The target was a heme-binding protein from Pseudomonadota: MITTDKRSLISVAAAQALIKEVVDHASGHNWKIAVVVVDPWGAVVAALRMDGVSAPVFDFAHDKAYTAGTLGTTTEAFQQRMASSDALRMGLVNRPRLCAWPGGLPLFSDGELVGGIGVSGAASDDDVTCAERARSALGLR

The starting binder was a nanobody, numbered sequentially along its chain: QVQLQESGGGLVQAGGSLRLSCAVSGIDISKFNNYWYRQAPGKQRELVAIITNTDEIFYADSAKGRFTISRDNTKNTVYLQMDNLKPEDTAVYYCNAANLLDDYWGQGTQVTVSS

Predicted complex (target, then binder):
């Protein structure tokens, strides 16, 4: 019987590269955003808040990353699931850090969940685009 | 004073190869993520390849299977081997060394691929 399990986690170097891609894209559009990268347990690996971005906007980016990285689903998909169940909607009130609006993406490497990324501060579609472009640039899914 | 100097660009026929070099002074490249970007006329600059400070390597889809990034820490130099070049690879190629605090760019080297 196997008594332990081995897991891959996103590295800090990859998290820094993801953040750079998000910030470069957002800056090219003159958007001010926050970006957070977490591991599969929701622990922050790296984060960046652009100048002038408020603490609540950073907190939203963190919540998006946490939700996507721990549940293995986009925050948009989580929103859809929450909308389908009164019990789930009511349950969100009692759960800190779960976020049910777009801007959070899971990070998969070779089919394994290795973390999550969250972006907040632009329009919801643009937050998603920032995260999607960065994930694609590093060959993550 | 930090300097990144690209070399190895030039004119090459389609199907050919080039090896770009980025010689770096003023910083230790092993402490940075090292990037190659390119920018074609009228287009946004796009990422080509990354080698991280822990030797993890990532390629953009356009570069996979044809380009190879590498680093020689003893020479403080980053390389991009480009094989099976296509006209759409024509661009100015930039090296970049970055971490959370610092973001250093070279001036770029022109690569032109003729059909």
């Amino acid at each position: 019987m196997i008594t332990t399990d081995k897991r891959s986690l996103i590295s800090v170097a990859a998290a820094q590269a993801l953040i750079k891609e998000v910030v470069d894209h957002a800056s090219g559009h003159n958007w001010k955003i926050a970006v957070v990268v977490v591991d599969p347990w929701g622990a922050v690996v790296a984060a960046l808040r652009m100048d002038g971005v408020s603490a609540p906007v950073f907190d939203f980016a963190h919540d998006k990353a946490y939700t996507a990285g721990t549940l293995g689903t986009t925050t948009e998909a989580f929103q859809q699931r929450m909308a389908s169940s009164d019990a789930l909607r009511m349950g969100l009130v009692n759960r800190p850090r779960l976020c049910a609006w777009p801007g959070g993406l899971p990070l998969f490497s070779d089919g394994e969940l290795v973390g999550g990324i969250g972006v907040s501060g632009a329009a919801s579609d643009d937050d998603v685009t920032c995260a999607e472009r960065a994930r694609s640039a590093l060959g993550l899914r | 004073q930090v300097q990144l100097q690209e070399s190895g660009g030039g004119l090459v026929q389609a199907g050919g190869s080039l090896r770009l070099s980025c010689a770096v002074s003023g910083i230790d490249i092993s402490k940075f993520n090292n990037y190659w970007y390119r920018q074609a006329p009228g287009k946004q600059r796009e990422l080509v390849a990354i080698i991280t400070n822990t030797d993890e390597i990532f390629y953009a889809d356009s570069a996979k299977g044809r380009f190879t990034i590498s680093r020689d820490n003893t020479k403080n130099t980053v390389y991009l081997q480009m094989d099976n070049l296509k006209p759409e690879d024509t661009a100015v190629y930039y090296c970049n060394a970055a971490n959370l605090l610092d973001d250093y760019w070279g001036q770029g080297t022109q690569v032109t691929v003729s059909s």

All structures and outcomes here were predicted rather than measured, and real binding may differ.

In the K31E/N33F variant, predicted recognition of the target was greatly improved over the starting design, which could not be placed reliably on the target. Both mutations lay in CDR1. The new Phe33 rested against the target's helical Ala13 and Gln16, whereas Glu31 made no consistent contact. An aromatic ring plausibly suited the surface beside a small alanine, but the mutations came together and neither could be credited alone. This variant became the baseline.

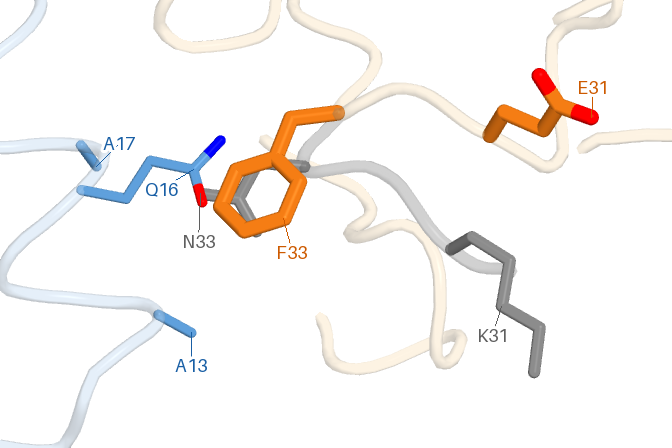
K31E/N33F is shown with target Ala13, Gln16 and Ala17, with old side chains in gray, new ones in orange and target residues in blue. Dashes in these pictures mark polar contacts in a single prediction; the discussion ignores those that don't recur across predictions.

Y35R/L100F sharply weakened predicted affinity for the target. In the baseline, Tyr35 of CDR1 lay against target Lys20, and Leu100 of CDR3 against target Gln16. The variant had no dependable binding mode. An arginine beside Lys20 may have brought charge repulsion, though its effect could not be separated from that of the bulkier residue at position 100. Both mutations were dropped.

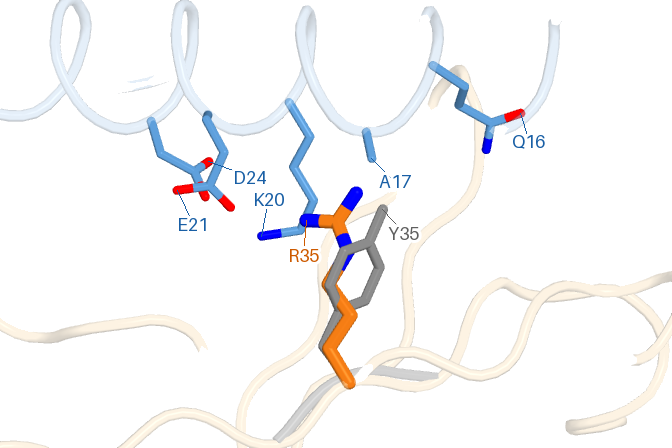
Y35R is overlaid on the baseline pose with target Gln16, Ala17, Lys20, Glu21 and Asp24.

With N53D in place, modelled binding stayed about level with the baseline. This CDR2 position had no lasting contact with the target as either asparagine or aspartate, so the added charge apparently had little to act on. Asn53 was retained.

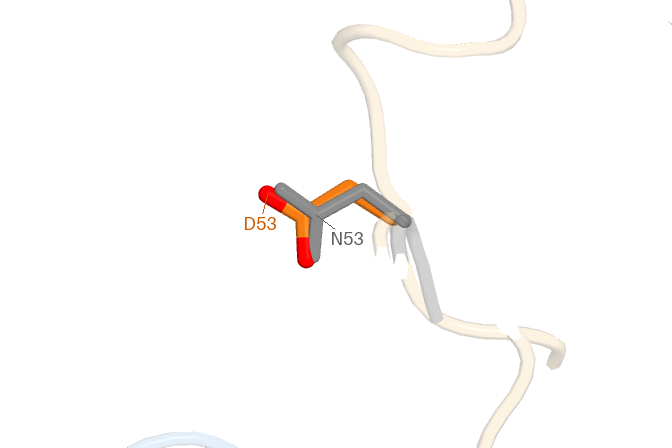
N53D is shown with no target residue near enough to draw.

There was reason to expect that I50G made binding much weaker than the baseline's. Ile50 in CDR2 had only grazed target Ala17 and Leu138, yet with glycine there the binder no longer docked convincingly. Such light contacts did not explain so large a loss. The isoleucine may have supported neighbouring binder side chains, or glycine may have loosened the backbone. Ile50 stayed.

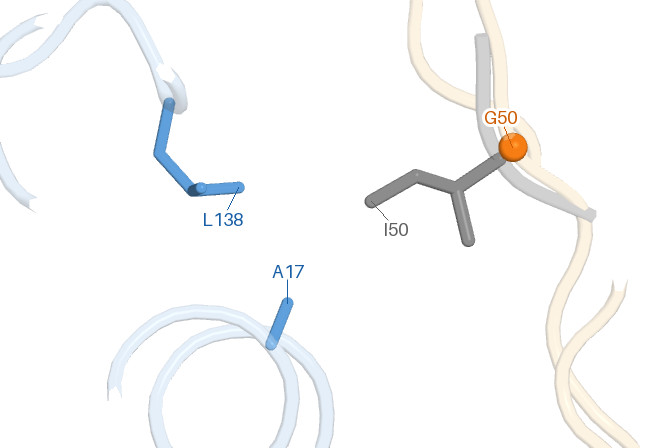
I50G is overlaid on the baseline pose with target Ala17 and Leu138.

Computed binding after N99S was roughly on par with that of the baseline. Asparagine and serine at this CDR3 position both just brushed target Gln16, which suggested that either small polar residue would serve at the edge of the interface. The mutation was not carried forward.

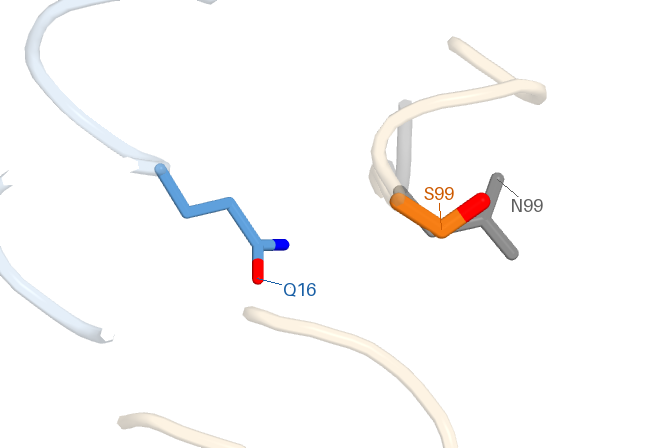
N99S is shown with target Gln16.

In the Y35K/F58R variant, predicted recognition was far poorer than in the baseline. The binder's Tyr35 had leaned on target Lys20, and Phe58 of CDR2 on target Leu138. Replacing both rings with flexible, positive side chains left no reliable complex. Lost nonpolar packing and repulsion from Lys20 were both plausible causes, and the pair was set aside.

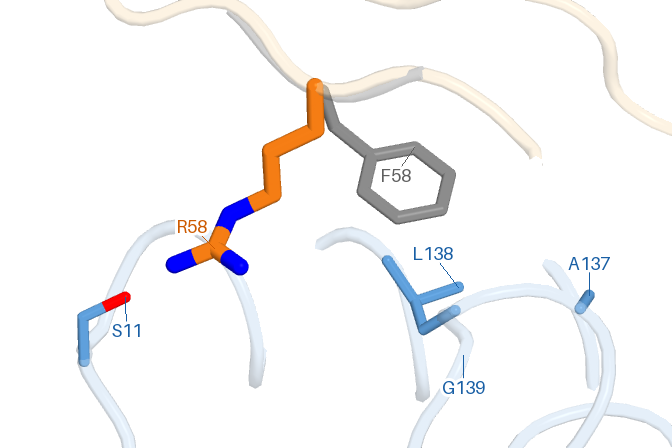
F58R is overlaid on the baseline pose with target Ser11, Ala137, Leu138 and Gly139.

A98D improved predicted affinity over the baseline. Ala98 in CDR3 had already sat against target Lys20, and Asp98 kept that contact, while the binder's Leu100 now also reached Lys20. A negative side chain near the lysine may have helped electrostatically, although no salt bridge appeared between them. The gain could also have come from the loop settling more closely on the helix. A98D joined K31E/N33F in the baseline.

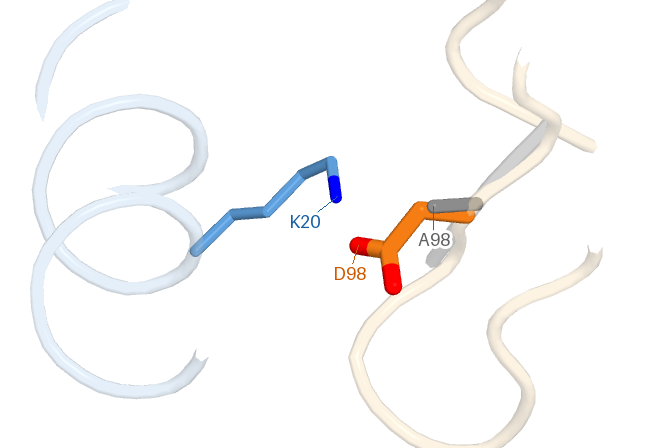
A98D is shown with target Lys20.

With L100R in place, modelled binding fell steeply from the new baseline. Leu100 had nestled against target Gln16, Ile19 and Lys20, but arginine kept only Gln16. Its charged tip was probably a poor match for the nonpolar Ile19 and the positive Lys20, whose carbon chain could accommodate a leucine. Leu100 was kept.

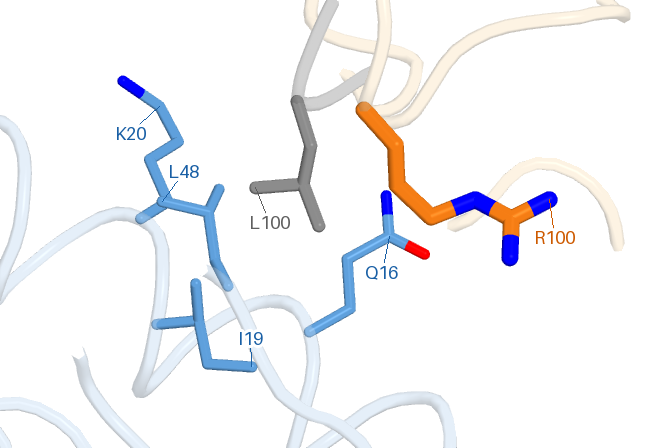
L100R is shown with target Gln16, Ile19, Lys20 and Leu48.

D102E was expected to make binding neither appreciably stronger nor weaker. Neither acid at this CDR3 position engaged the target consistently, and the mutation preserved the charge while adding only a methylene group. The baseline was unchanged.

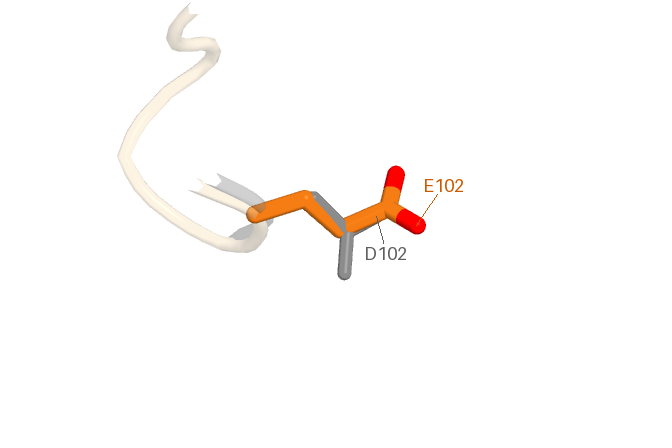
D102E is shown with no target residue within drawing range.

Predicted binding after L100P was far worse than that of the baseline. Proline lost the leucine's contacts with target Ile19 and Lys20 and only skimmed Gln16. Because its side chain closes back onto the backbone, it probably lacked the necessary reach, and it may also have distorted CDR3. The mutation was discarded.

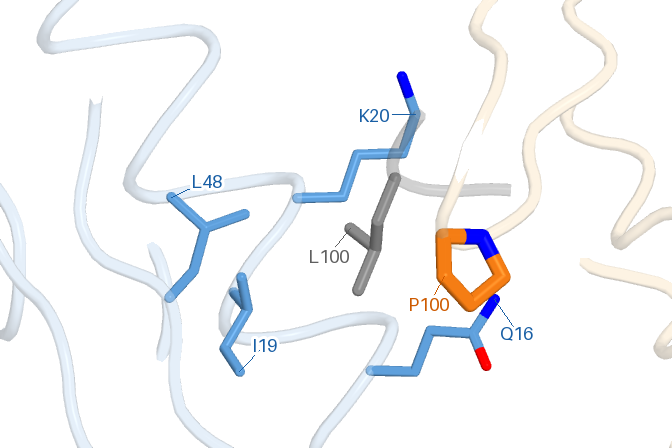
L100P is shown with target Gln16, Ile19, Lys20 and Leu48.

In the D103N variant, computed recognition of the target was improved over the baseline. Asp103 in CDR3 had formed a salt bridge with target Lys20, but it also sat close to the negative charge of target Asp24. Asn103 gave up the salt bridge and hydrogen-bonded to Asp24 instead. Turning a repulsive neighbour into a partner apparently outweighed the lost ion pair, a reminder to judge a salt bridge together with the charges around it. D103N entered the baseline.

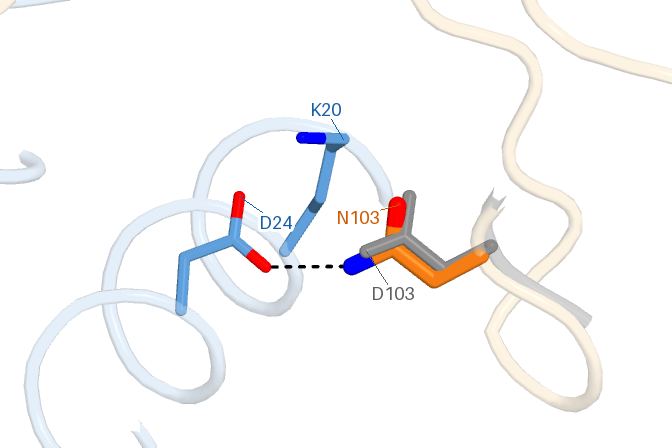
D103N is shown with target Lys20 and Asp24.

Y35T greatly weakened predicted affinity relative to that baseline. The binder's Tyr35 had lain against target Lys20, and with threonine there the complex could not be modelled with confidence. This mutation came alone and added no charge, so it pointed to a need for the tyrosine itself. A short, branched side chain probably could not cover the lysine as the ring had. Tyr35 remained.

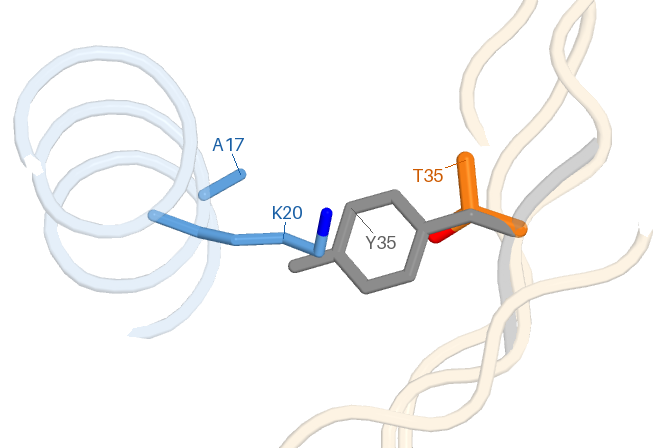
Y35T is overlaid on the baseline pose with target Ala17 and Lys20.

With Y35W/L100S in place, expected binding fell far below the baseline. Trp35 preserved the contact with target Lys20 and added target Ala17. Ser100 hydrogen-bonded to target Gln16 but lost the leucine's packing there and on Ile19 and Lys20. That loss fitted the other results at position 100, although tryptophan was never tested alone and could also have contributed. Neither mutation was kept.

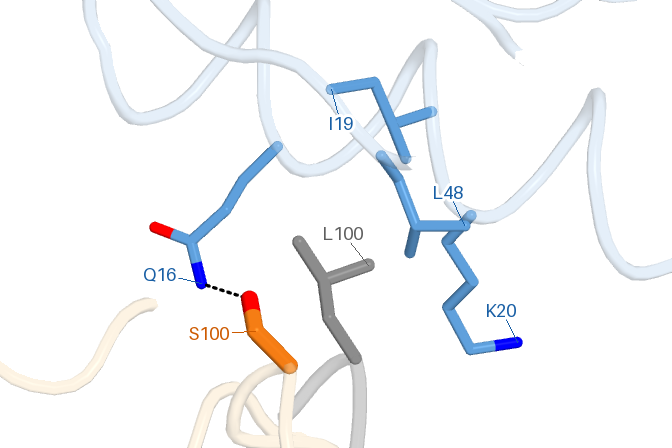
L100S is shown with target Gln16, Ile19, Lys20 and Leu48.

There was reason to expect that N53S left binding much as it was. Like asparagine and aspartate before it, serine found no stable partner on the target from this CDR2 position. The baseline kept Asn53.

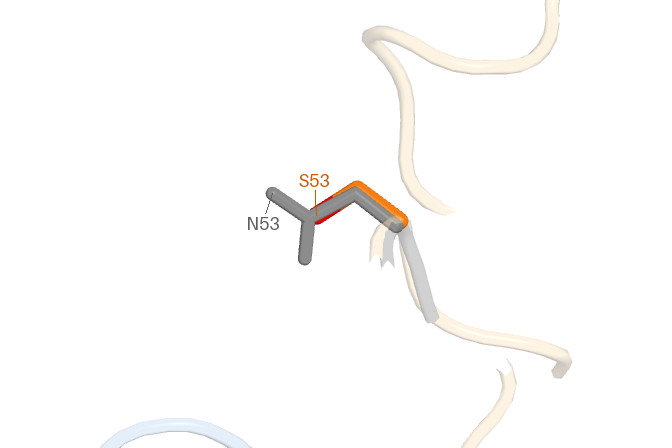
N53S is shown with no target residue close enough to include.

Modelled binding after F33L/F58P was much worse than that of the baseline. The binder's Phe33 had covered target Ala13 and Gln16, and its Phe58 had covered target Leu138. Without them, its placement became uncertain. Both replacements offered less packing surface, and proline may have disturbed the CDR2 backbone, but their separate shares were unknown. Both phenylalanines stayed.

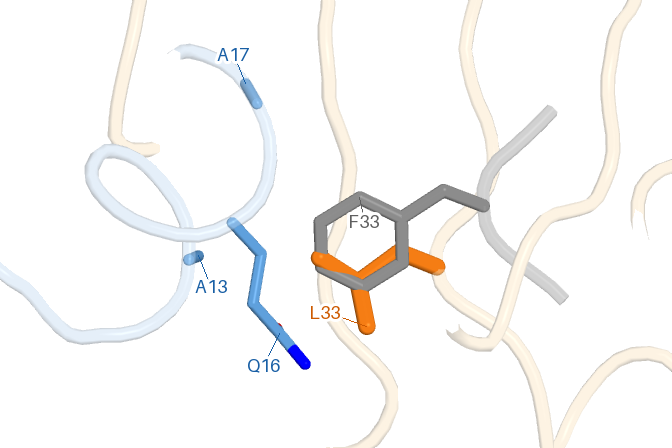
F33L is shown with target Ala13, Gln16 and Ala17.

In the E56L/F58R variant, predicted recognition was far poorer than in the baseline. Within CDR2, Glu56 had made only glancing contact with target Ala13, while Phe58 had rested on target Leu138. The variant had no well-defined position on the target and was dropped. Every variant lacking Phe58 had fared badly, which suggested that its nonpolar contact mattered, but each had carried a second mutation.

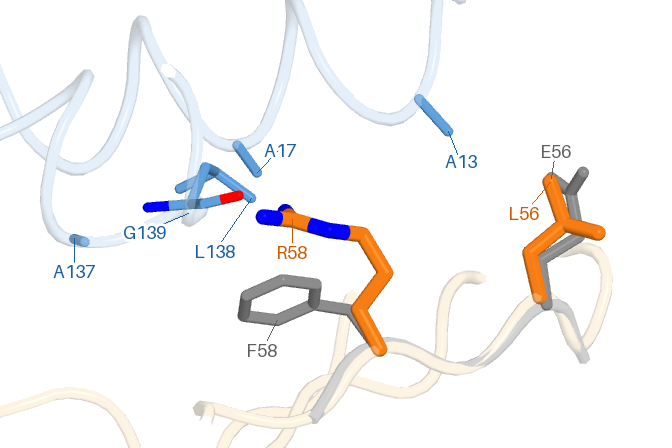
E56L/F58R is overlaid on the baseline pose with target Ala13, Ala17, Ala137, Leu138 and Gly139.

L100F on its own severely weakened computed affinity compared with the baseline. Phe100 still met target Gln16 and Ile19 but lost Lys20. Hydrophobicity alone therefore seemed insufficient, and the flat, rigid ring probably fitted this spot less well than the branched leucine. The baseline stood.

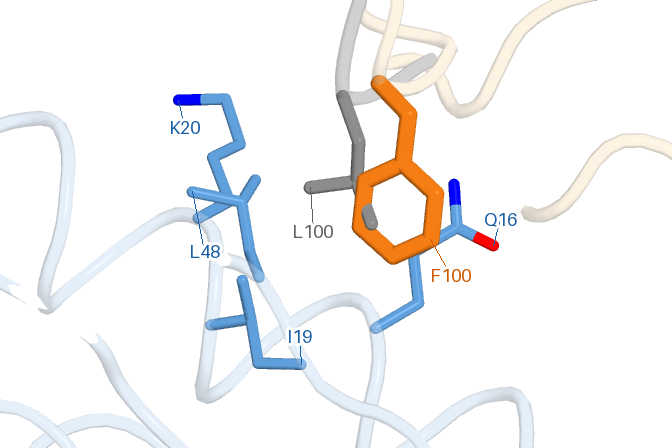
L100F is shown with target Gln16, Ile19, Lys20 and Leu48.

The best design overall carried K31E/N33F/A98D/D103N and was predicted to bind far better than the start, with a confidently modelled interface: QVQLQESGGGLVQAGGSLRLSCAVSGIDISEFFNYWYRQAPGKQRELVAIITNTDEIFYADSAKGRFTISRDNTKNTVYLQMDNLKPEDTAVYYCNADNLLDNYWGQGTQVTVSS

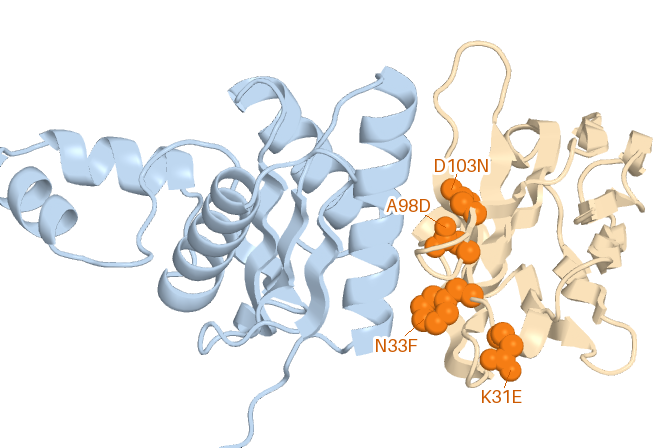
The final complex is shown with the target in pale blue, the binder in pale orange and the K31E/N33F/A98D/D103N side chains as orange spheres.

The predictions favored a binder that covered the target's helical face from Ala13 to Asp24, centred on Lys20. The clearest preferences were for leucine at binder position 100, against target Gln16, Ile19 and Lys20, and tyrosine at 35, against Lys20. Ile50 also mattered despite its light contact. Phenylalanine appeared to suit position 33, over target Ala13 and Gln16, and position 58, over target Leu138, though both were tested only in paired mutations. Charge preferences were local: aspartate was favored at 98 beside Lys20, but neutral asparagine at 103 beside target Asp24.

In the binder's framework, Tyr37 hydrogen-bonded to target Lys20 and Glu21, Gln44 hydrogen-bonded to target Arg133, and Leu47 lay against target Ala137, but none of these was varied. Binder positions 53, 99 and 102 tolerated the modest polar substitutions tried. The predictions argued against glycine at 50, threonine at 35, and arginine, proline or phenylalanine at 100, and less certainly against serine at 100 or positive charges at 35 and 58.